Client: What is the target?

Consultant: A thioredoxin from Actinomycetes, a member of a family of small redox proteins. The site is a strand near its C-terminal end, with the adjoining loops and helices.

Client: The target sequence is: MATTELTADTIQKTITENDIVLVDFWADWCGPCKRFGPIFEQSSESHPDVVHAKVDTEAEQQLAAELQITSIPTLMAFREGILVFNQAGALPAPALEQVVDAVKALDMDDVRAQIAAAGAAQS

The starting nanobody, numbered sequentially along its chain, is: QVQLVESGGGLVQPRGSLRLSCAASGFTKPPLSMSWYRQAPGKEREMVSTIYSAGDETNYSDSVKGRFTISRDNAKNTVYLHMNSLKPEDTAVYYCNATFLYLNPWGQGTQVTVSS

Predicted complex (target, then binder):
Amino acid sequence: MATTELTADTIQKTITENDIVLVDFWADWCGPCKRFGPIFEQSSESHPDVVHAKVDTEAEQQLAAELQITSIPTLMAFREGILVFNQAGALPAPALEQVVDAVKALDMDDVRAQIAAAGAAQS
Amino acid sequence: QVQLVESGGGLVQPRGSLRLSCAASGFTKPPLSMSWYRQAPGKEREMVSTIYSAGDETNYSDSVKGRFTISRDNAKNTVYLHMNSLKPEDTAVYYCNATFLYLNPWGQGTQVTVSS
Repeated sequence: MATTELTADTIQKTITENDIVLVDFWADWCGPCKRFGPIFEQSSESHPDVVHAKVDTEAEQQLAAELQITSIPTLMAFREGILVFNQAGALPAPALEQVVDAVKALDMDDVRAQIAAAGAAQS
Repeated sequence: QVQLVESGGGLVQPRGSLRLSCAASGFTKPPLSMSWYRQAPGKEREMVSTIYSAGDETNYSDSVKGRFTISRDNAKNTVYLHMNSLKPEDTAVYYCNATFLYLNPWGQGTQVTVSS
């Protein structure tokens, strides 16, 4: 499955309508992004059940700022609409595979319970 | 609860060297990666280096590549940042960060000051 380009107008819908979404935040001038791009593309072909999306941070500067993207590339992973992975840097292929496997293995009832407990405690 | 404690910061002369340590505890499953970030006054926090649990792979920002080395001692749950050829621009608070799923704990930071 090929990668999909996202914008501020489409990202929320994509995250909420798909089980697992990986998002690569990148820019043309970014050398490490060029090394990560092929790795991300290969992952999209190996994991057709996972949405692989890209955000051009030059085109989407406000979105990147709202998500606190301060360095690129940054990889985010969402499972059932919840941000479950957020890391800057060009992940090597074995590290990206480990992230995909770990996200698939999450117990999302447990994840939601932990978020609810944290929200109740923080007031 | 996961705790990260940085140490090794201080005042150093330009072109000098310094070794930072980050001791990690309070987890049952190891993190997916360990990273160093830094934040200079008036600037945003930026990634410096990451070491991944998969295959001991590493990454460096362009600004430190060739000068800094990240390493890990799994027996001590400790990650090191060996900084060489230090410049005044490297002056910052250096933070250790661990990446787990849905949990990204930070250390308190250690100050590195490179005299101008």

How are replacements judged?

Consultant: All structures and outcomes here are computed, with a score for each predicted interface, and nothing is measured. Each step is compared with the parent sequence, the best design so far.

Client: First comes Thr50→Ile + Ser53→Gly + Phe100→His. In CDR2, Thr50 grazes target Gln87 and Ser53 hydrogen-bonds to target Gln98. In CDR3, Phe100 grazes target Val84.

Consultant: The variant is inferior by the score, with no reliable pose. Glycine cannot make serine's side-chain hydrogen bond, but any of the three could be responsible.

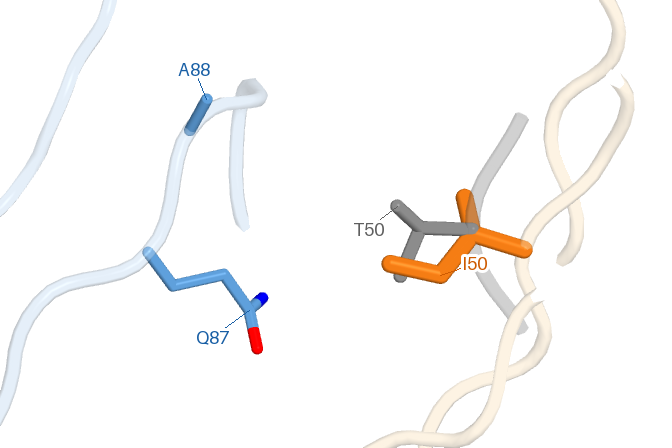
Thr50→Ile near target Gln87 and Ala88, with the old side chain gray, the new one orange and target residues blue. Each close-up shows one of several predicted models, with close polar atoms joined by dashes; some don't hold up in repeat predictions, and the text doesn't count them.

Client: What about Leu32→Asn + Ser35→Ala + Tyr52→His? In CDR1, Leu32 packs against target Phe85 and Gln98, and Ser35 brushes target Gln87. Tyr52 rests on target Leu91, Pro92 and Ala95.

Consultant: Predicted binding is reduced, and the placement becomes uncertain. Smaller, more polar residues at 32 and 52 may cover these largely nonpolar surfaces poorly.

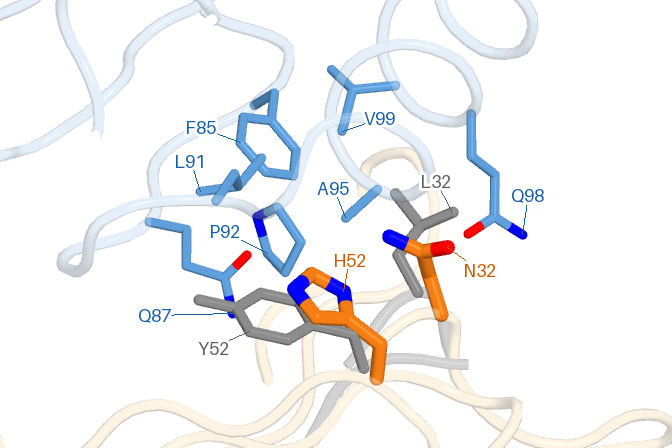
Tyr52→His and Leu32→Asn, overlaid on the parent's pose, near target Phe85, Pro92 and Gln98.

Client: And Leu101→Met? This CDR3 leucine sits against target Phe85, Ala102, Val103 and Leu106.

Consultant: That is expected to help, and it becomes the parent sequence. Methionine keeps those contacts and adds target Val84. Its flexible, unbranched chain probably fits this hydrophobic pocket better.

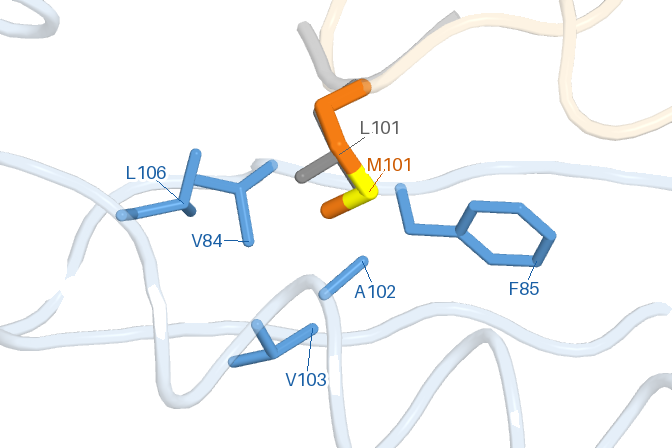
Leu101→Met among target Val84, Phe85, Ala102, Val103 and Leu106.

Client: Next is Leu32→Lys + Glu57→Asp. Leu32 meets target Phe85 and Gln98, while Glu57 in CDR2 lies against target Pro92.

Consultant: Predicted binding is sharply reduced, and no dependable pose emerges. Lysine may bring an unwelcome charge beside the phenyl ring, and the shorter aspartate may miss the proline.

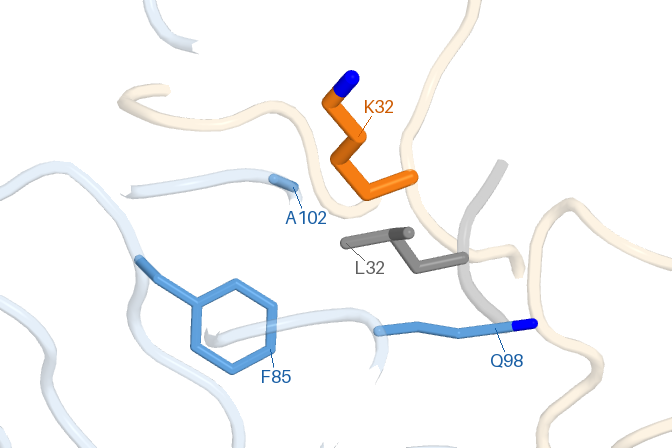
Leu32→Lys near target Phe85, Gln98 and Ala102.

Client: How about Ser33→Asp + Asn59→His? Ser33 hydrogen-bonds to target Gln87, and Asn59 to the backbone of target Ala90.

Consultant: The pair is far inferior by the score and cannot be placed confidently. Both hydrogen bonds may be disturbed, though the two effects cannot be separated.

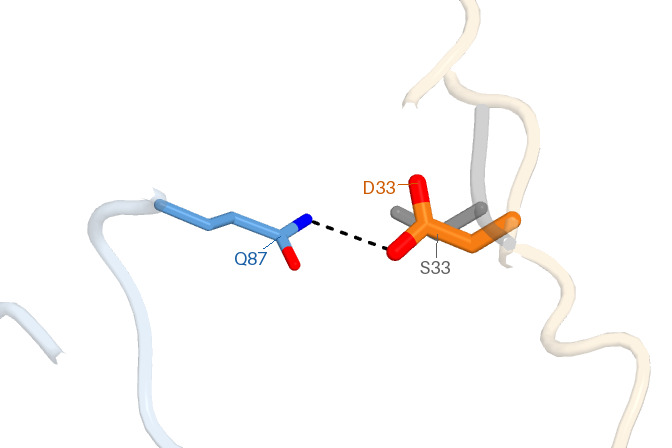
Ser33→Asp beside target Gln87.

Client: Then Ser53→Asp + Tyr102→Val? Ser53 bonds to target Gln98. Tyr102 makes a backbone-to-backbone hydrogen bond with target Val84 and packs against it, plus target Val111 and Gln114.

Consultant: Predicted binding is greatly improved, so both carry forward. Asp53 retains the Gln98 bond. Val102 keeps the backbone bond and the Val84 and Val111 packing but loses Gln114, and Met101 loses Val84. Aspartate may accept the hydrogen bond better, and valine suits strand-like pairing, but neither can take the credit alone.

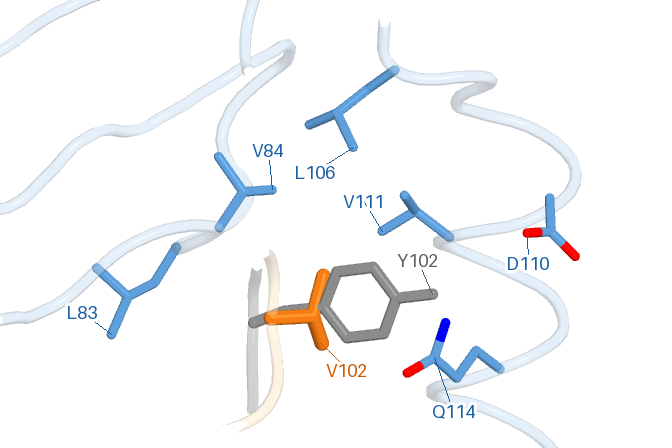
Tyr102→Val near target Val84, Leu106, Val111 and Gln114.

Client: What of Leu32→Tyr + Leu103→Glu? Leu32 still meets target Phe85 and Gln98, and Leu103 in CDR3 skims target Gln114.

Consultant: This is expected to hurt. Tyr32 adds target Ala102, Glu103 remains peripheral, and Val102 trades target Val84 for Gln114. Meanwhile, Met101 loses Ala102, and the binder's Ala54 loses a backbone hydrogen bond to Gln98. The larger ring may crowd its neighbors.

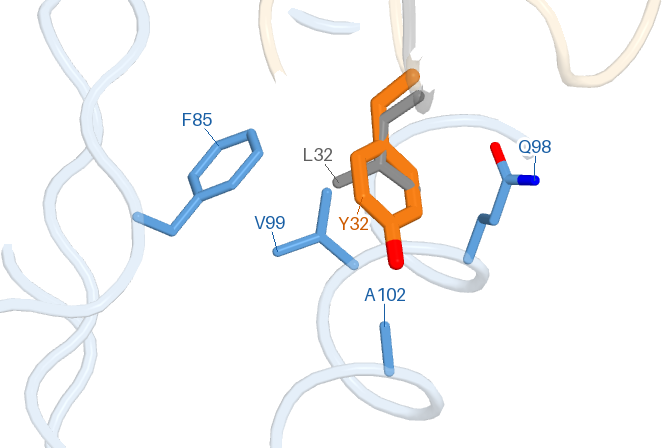
Leu32→Tyr near target Phe85, Gln98, Val99 and Ala102.

Client: And Glu57→Tyr, where the glutamate lies against target Pro92?

Consultant: It is inferior by the score. Tyrosine touches both Pro92 and Pro94 of the target, and Asp53 gains packing with Gln98, so the contacts do not explain the decline.

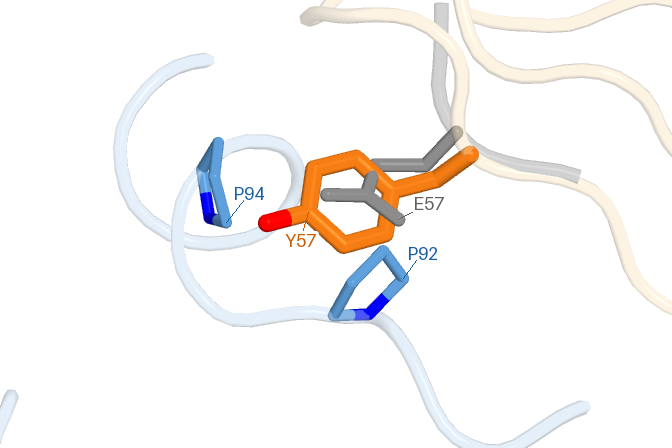
Glu57→Tyr beside target Pro92 and Pro94.

Client: What does Asp53→Ile do? The aspartate hydrogen-bonds to target Gln98.

Consultant: It is predicted to impair binding. Isoleucine finds no lasting contact, and Ala54 slips off target Pro94. Position 53 seems to need a hydrogen-bonding side chain, as both serine and aspartate provide.

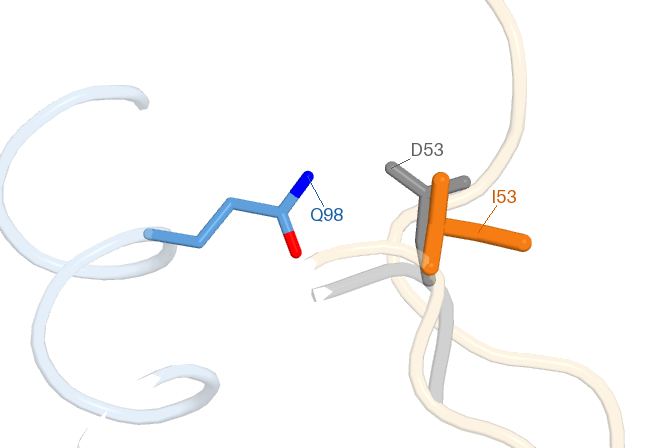
Asp53→Ile beside target Gln98.

Client: Next, Ser35→Thr + Leu103→Phe. The old residues only brush target Gln87 and Gln114, respectively.

Consultant: Predicted binding is essentially unchanged, and the parent sequence stays. Both contacts remain marginal, which probably explains the tolerance, although Val102 loses its packing against target Val84.

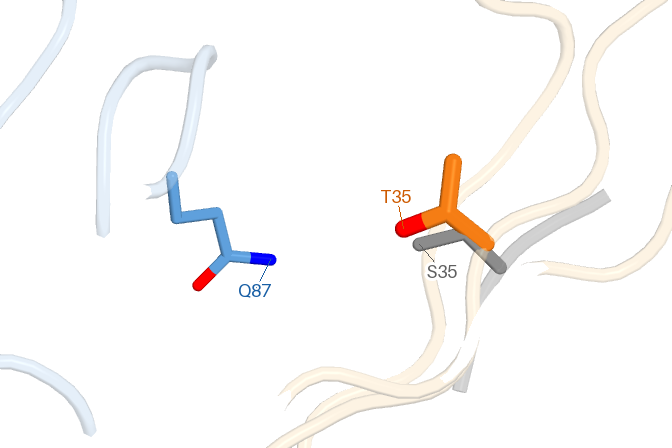
Ser35→Thr near target Gln87.

Client: What about Asp56→Gly + Thr99→Val + Leu103→Gln? Asp56 in CDR2 has no steady partner, Thr99 in CDR3 packs against target Phe85 and Gln87, and Leu103 skims target Gln114.

Consultant: The trio is superior by the score and joins the parent sequence. Val99 keeps the same partners, Gly56 makes no steady contact, and Gln103 stays marginal. Asp53 gains packing with target Gln98, while Val102 exchanges Val84 packing for Gln114. Swapping threonine's hydroxyl for a methyl may suit Phe85, but that effect is not isolated.

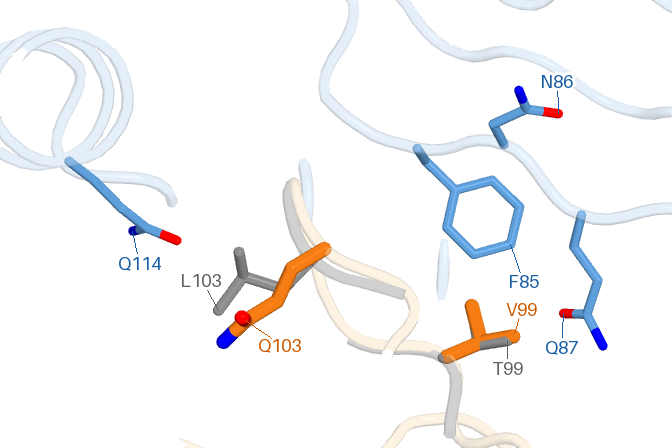
Thr99→Val and Leu103→Gln near target Phe85, Asn86, Gln87 and Gln114.

Client: And Tyr52→Leu + Ala54→Arg? Tyr52 covers target Pro92 and Ala95. Ala54 nestles against target Pro94 and Gln98, with a backbone hydrogen bond to the latter.

Consultant: They are expected to hurt badly, and the pose is unresolved. Leucine lacks a flat ring to lay against proline, and arginine may be too large for alanine's space.

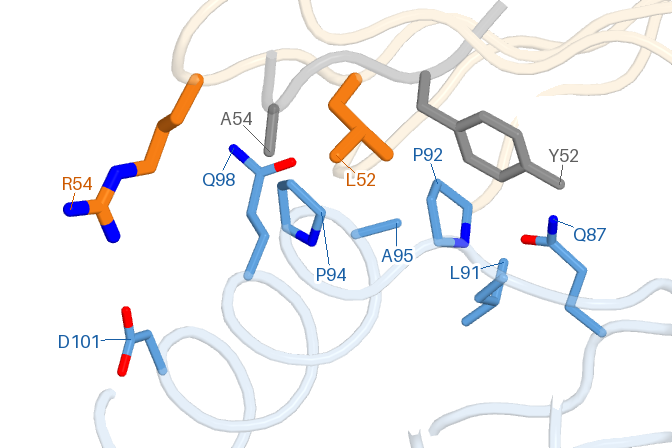
Tyr52→Leu and Ala54→Arg near target Pro92, Pro94, Ala95 and Gln98.

Client: Then Asp53→Ser + Glu57→Ile + Met101→Lys? Asp53 bonds to and packs against target Gln98, Glu57 touches target Pro92, and Met101 occupies the pocket by target Phe85 and Leu106.

Consultant: Predicted binding is strongly reduced, without a trustworthy pose. Serine at 53 was compatible with a pose earlier, so a charged lysine in the hydrophobic pocket is a likelier cause. Ile57 could also contribute.

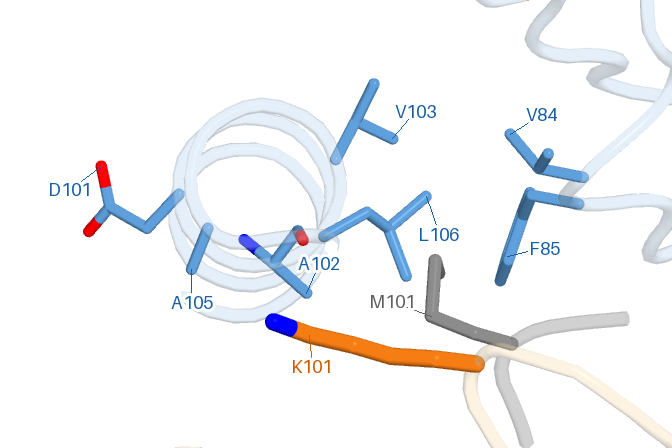
Met101→Lys, overlaid on the parent's pose, near target Phe85, Ala102, Val103 and Leu106.

Client: How does Tyr52→Thr + Glu57→Pro fare? Both old residues touch target Pro92, and Tyr52 also touches Ala95.

Consultant: It is far inferior by the score, with no settled placement. Threonine probably covers too little of the target loop, and proline may distort CDR2.

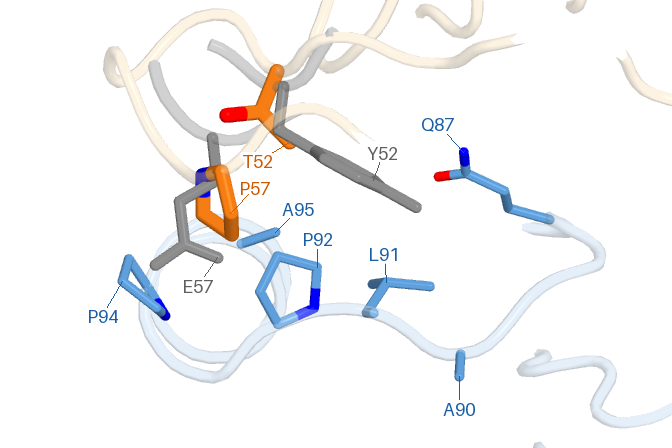
Tyr52→Thr and Glu57→Pro, overlaid on the parent's pose, near target Pro92, Pro94 and Ala95.

Client: What about Met101→Trp? Methionine contacts target Phe85, Ala102, Val103 and Leu106.

Consultant: That is predicted to impair binding severely, and confidence in the pose disappears. A pocket that accepts leucine and methionine apparently lacks room for a rigid double ring.

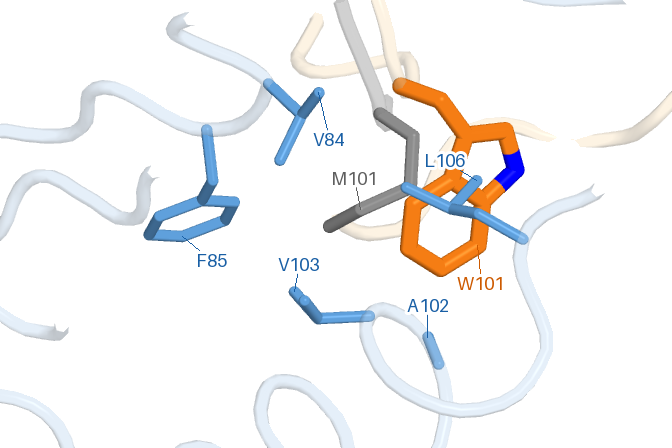
Met101→Trp among target Phe85, Ala102, Val103 and Leu106.

Client: And Val99→Leu, where valine sits against target Phe85 and Gln87?

Consultant: Predicted binding is heavily reduced, and the model finds no convincing pose. Threonine and valine are both compact and branch near the backbone, so leucine's longer shape likely fits poorly.

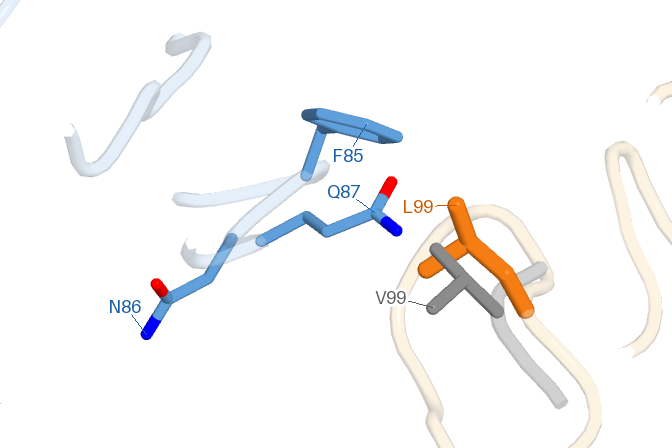
Val99→Leu near target Phe85, Asn86 and Gln87.

Client: What happens with Phe100→Val? The ring only grazes target Val84 and Phe85.

Consultant: It is expected to hurt considerably. Valine grazes the same residues, so the contacts offer no explanation. Phenylalanine may support the shape of CDR3 itself.

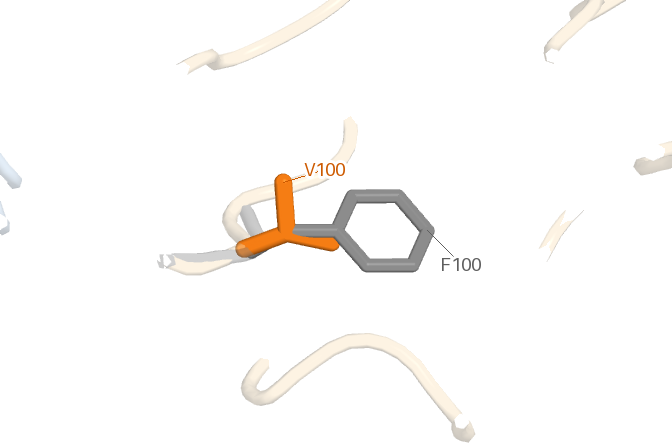
Phe100→Val, with no target residue close enough to be drawn.

Client: And Ser33→Ile + Tyr52→Thr? Ser33 bonds to target Gln87, and Tyr52 covers target Pro92 and Ala95.

Consultant: The variant is far inferior by the score, and its pose is unreliable. Isoleucine cannot make serine's side-chain bond and threonine removes the ring, so either could account for it.

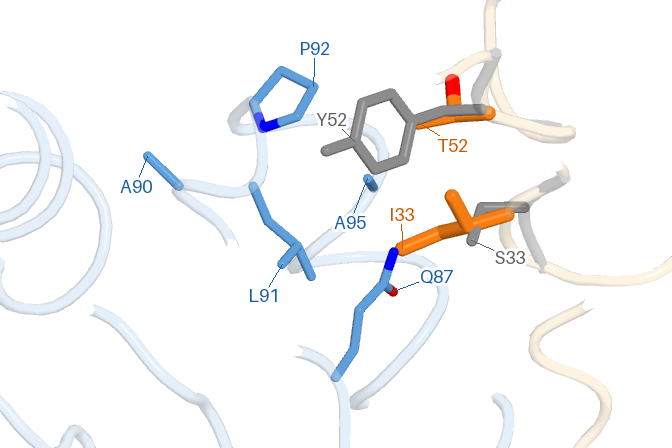
Tyr52→Thr and Ser33→Ile, overlaid on the parent's pose, near target Gln87, Pro92 and Ala95.

Client: Which design is best overall?

Consultant: The one carrying Ser53→Asp + Asp56→Gly + Thr99→Val + Met in place of Leu101 + Tyr102→Val + Leu103→Gln. It is far superior to the start by the score, and its predicted interface is confident.

Its sequence is: QVQLVESGGGLVQPRGSLRLSCAASGFTKPPLSMSWYRQAPGKEREMVSTIYDAGGETNYSDSVKGRFTISRDNAKNTVYLHMNSLKPEDTAVYYCNAVFMVQNPWGQGTQVTVSS

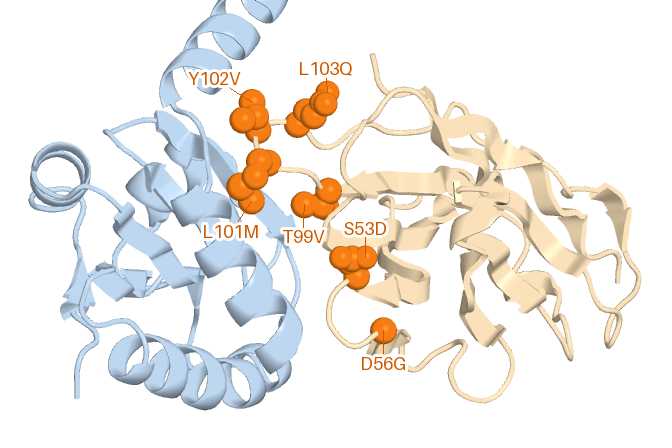
The whole final complex, with the target pale blue, the binder pale orange and side chains that differ from the start as orange spheres.

Client: So what does this target want from a binder?

Consultant: The predictions favor a closely fitted CDR3 along the target strand. That means compact valine at 99 against target Phe85, flexible, nonpolar methionine at 101 in the pocket, and phenylalanine kept at 100. Val102 and Asn104 hydrogen-bond to the backbone of target Val84 and Asn86, respectively.

They also favor a hydrogen-bonding side chain at 53 for target Gln98, with Glu57 kept beside target Pro92. Leu32 against target Phe85, Ser33 bonding to target Gln87, the Tyr52 ring over target Pro92 and small Ala54 look worth retaining, though they change only in combinations. Positions 35 and 103 appear more tolerant.

The predictions disfavor extra bulk at 99 or 101, a nonpolar residue at 53 and, less certainly, charge at 32 or 101. Added contacts alone are not expected to help unless the side chain suits its surroundings.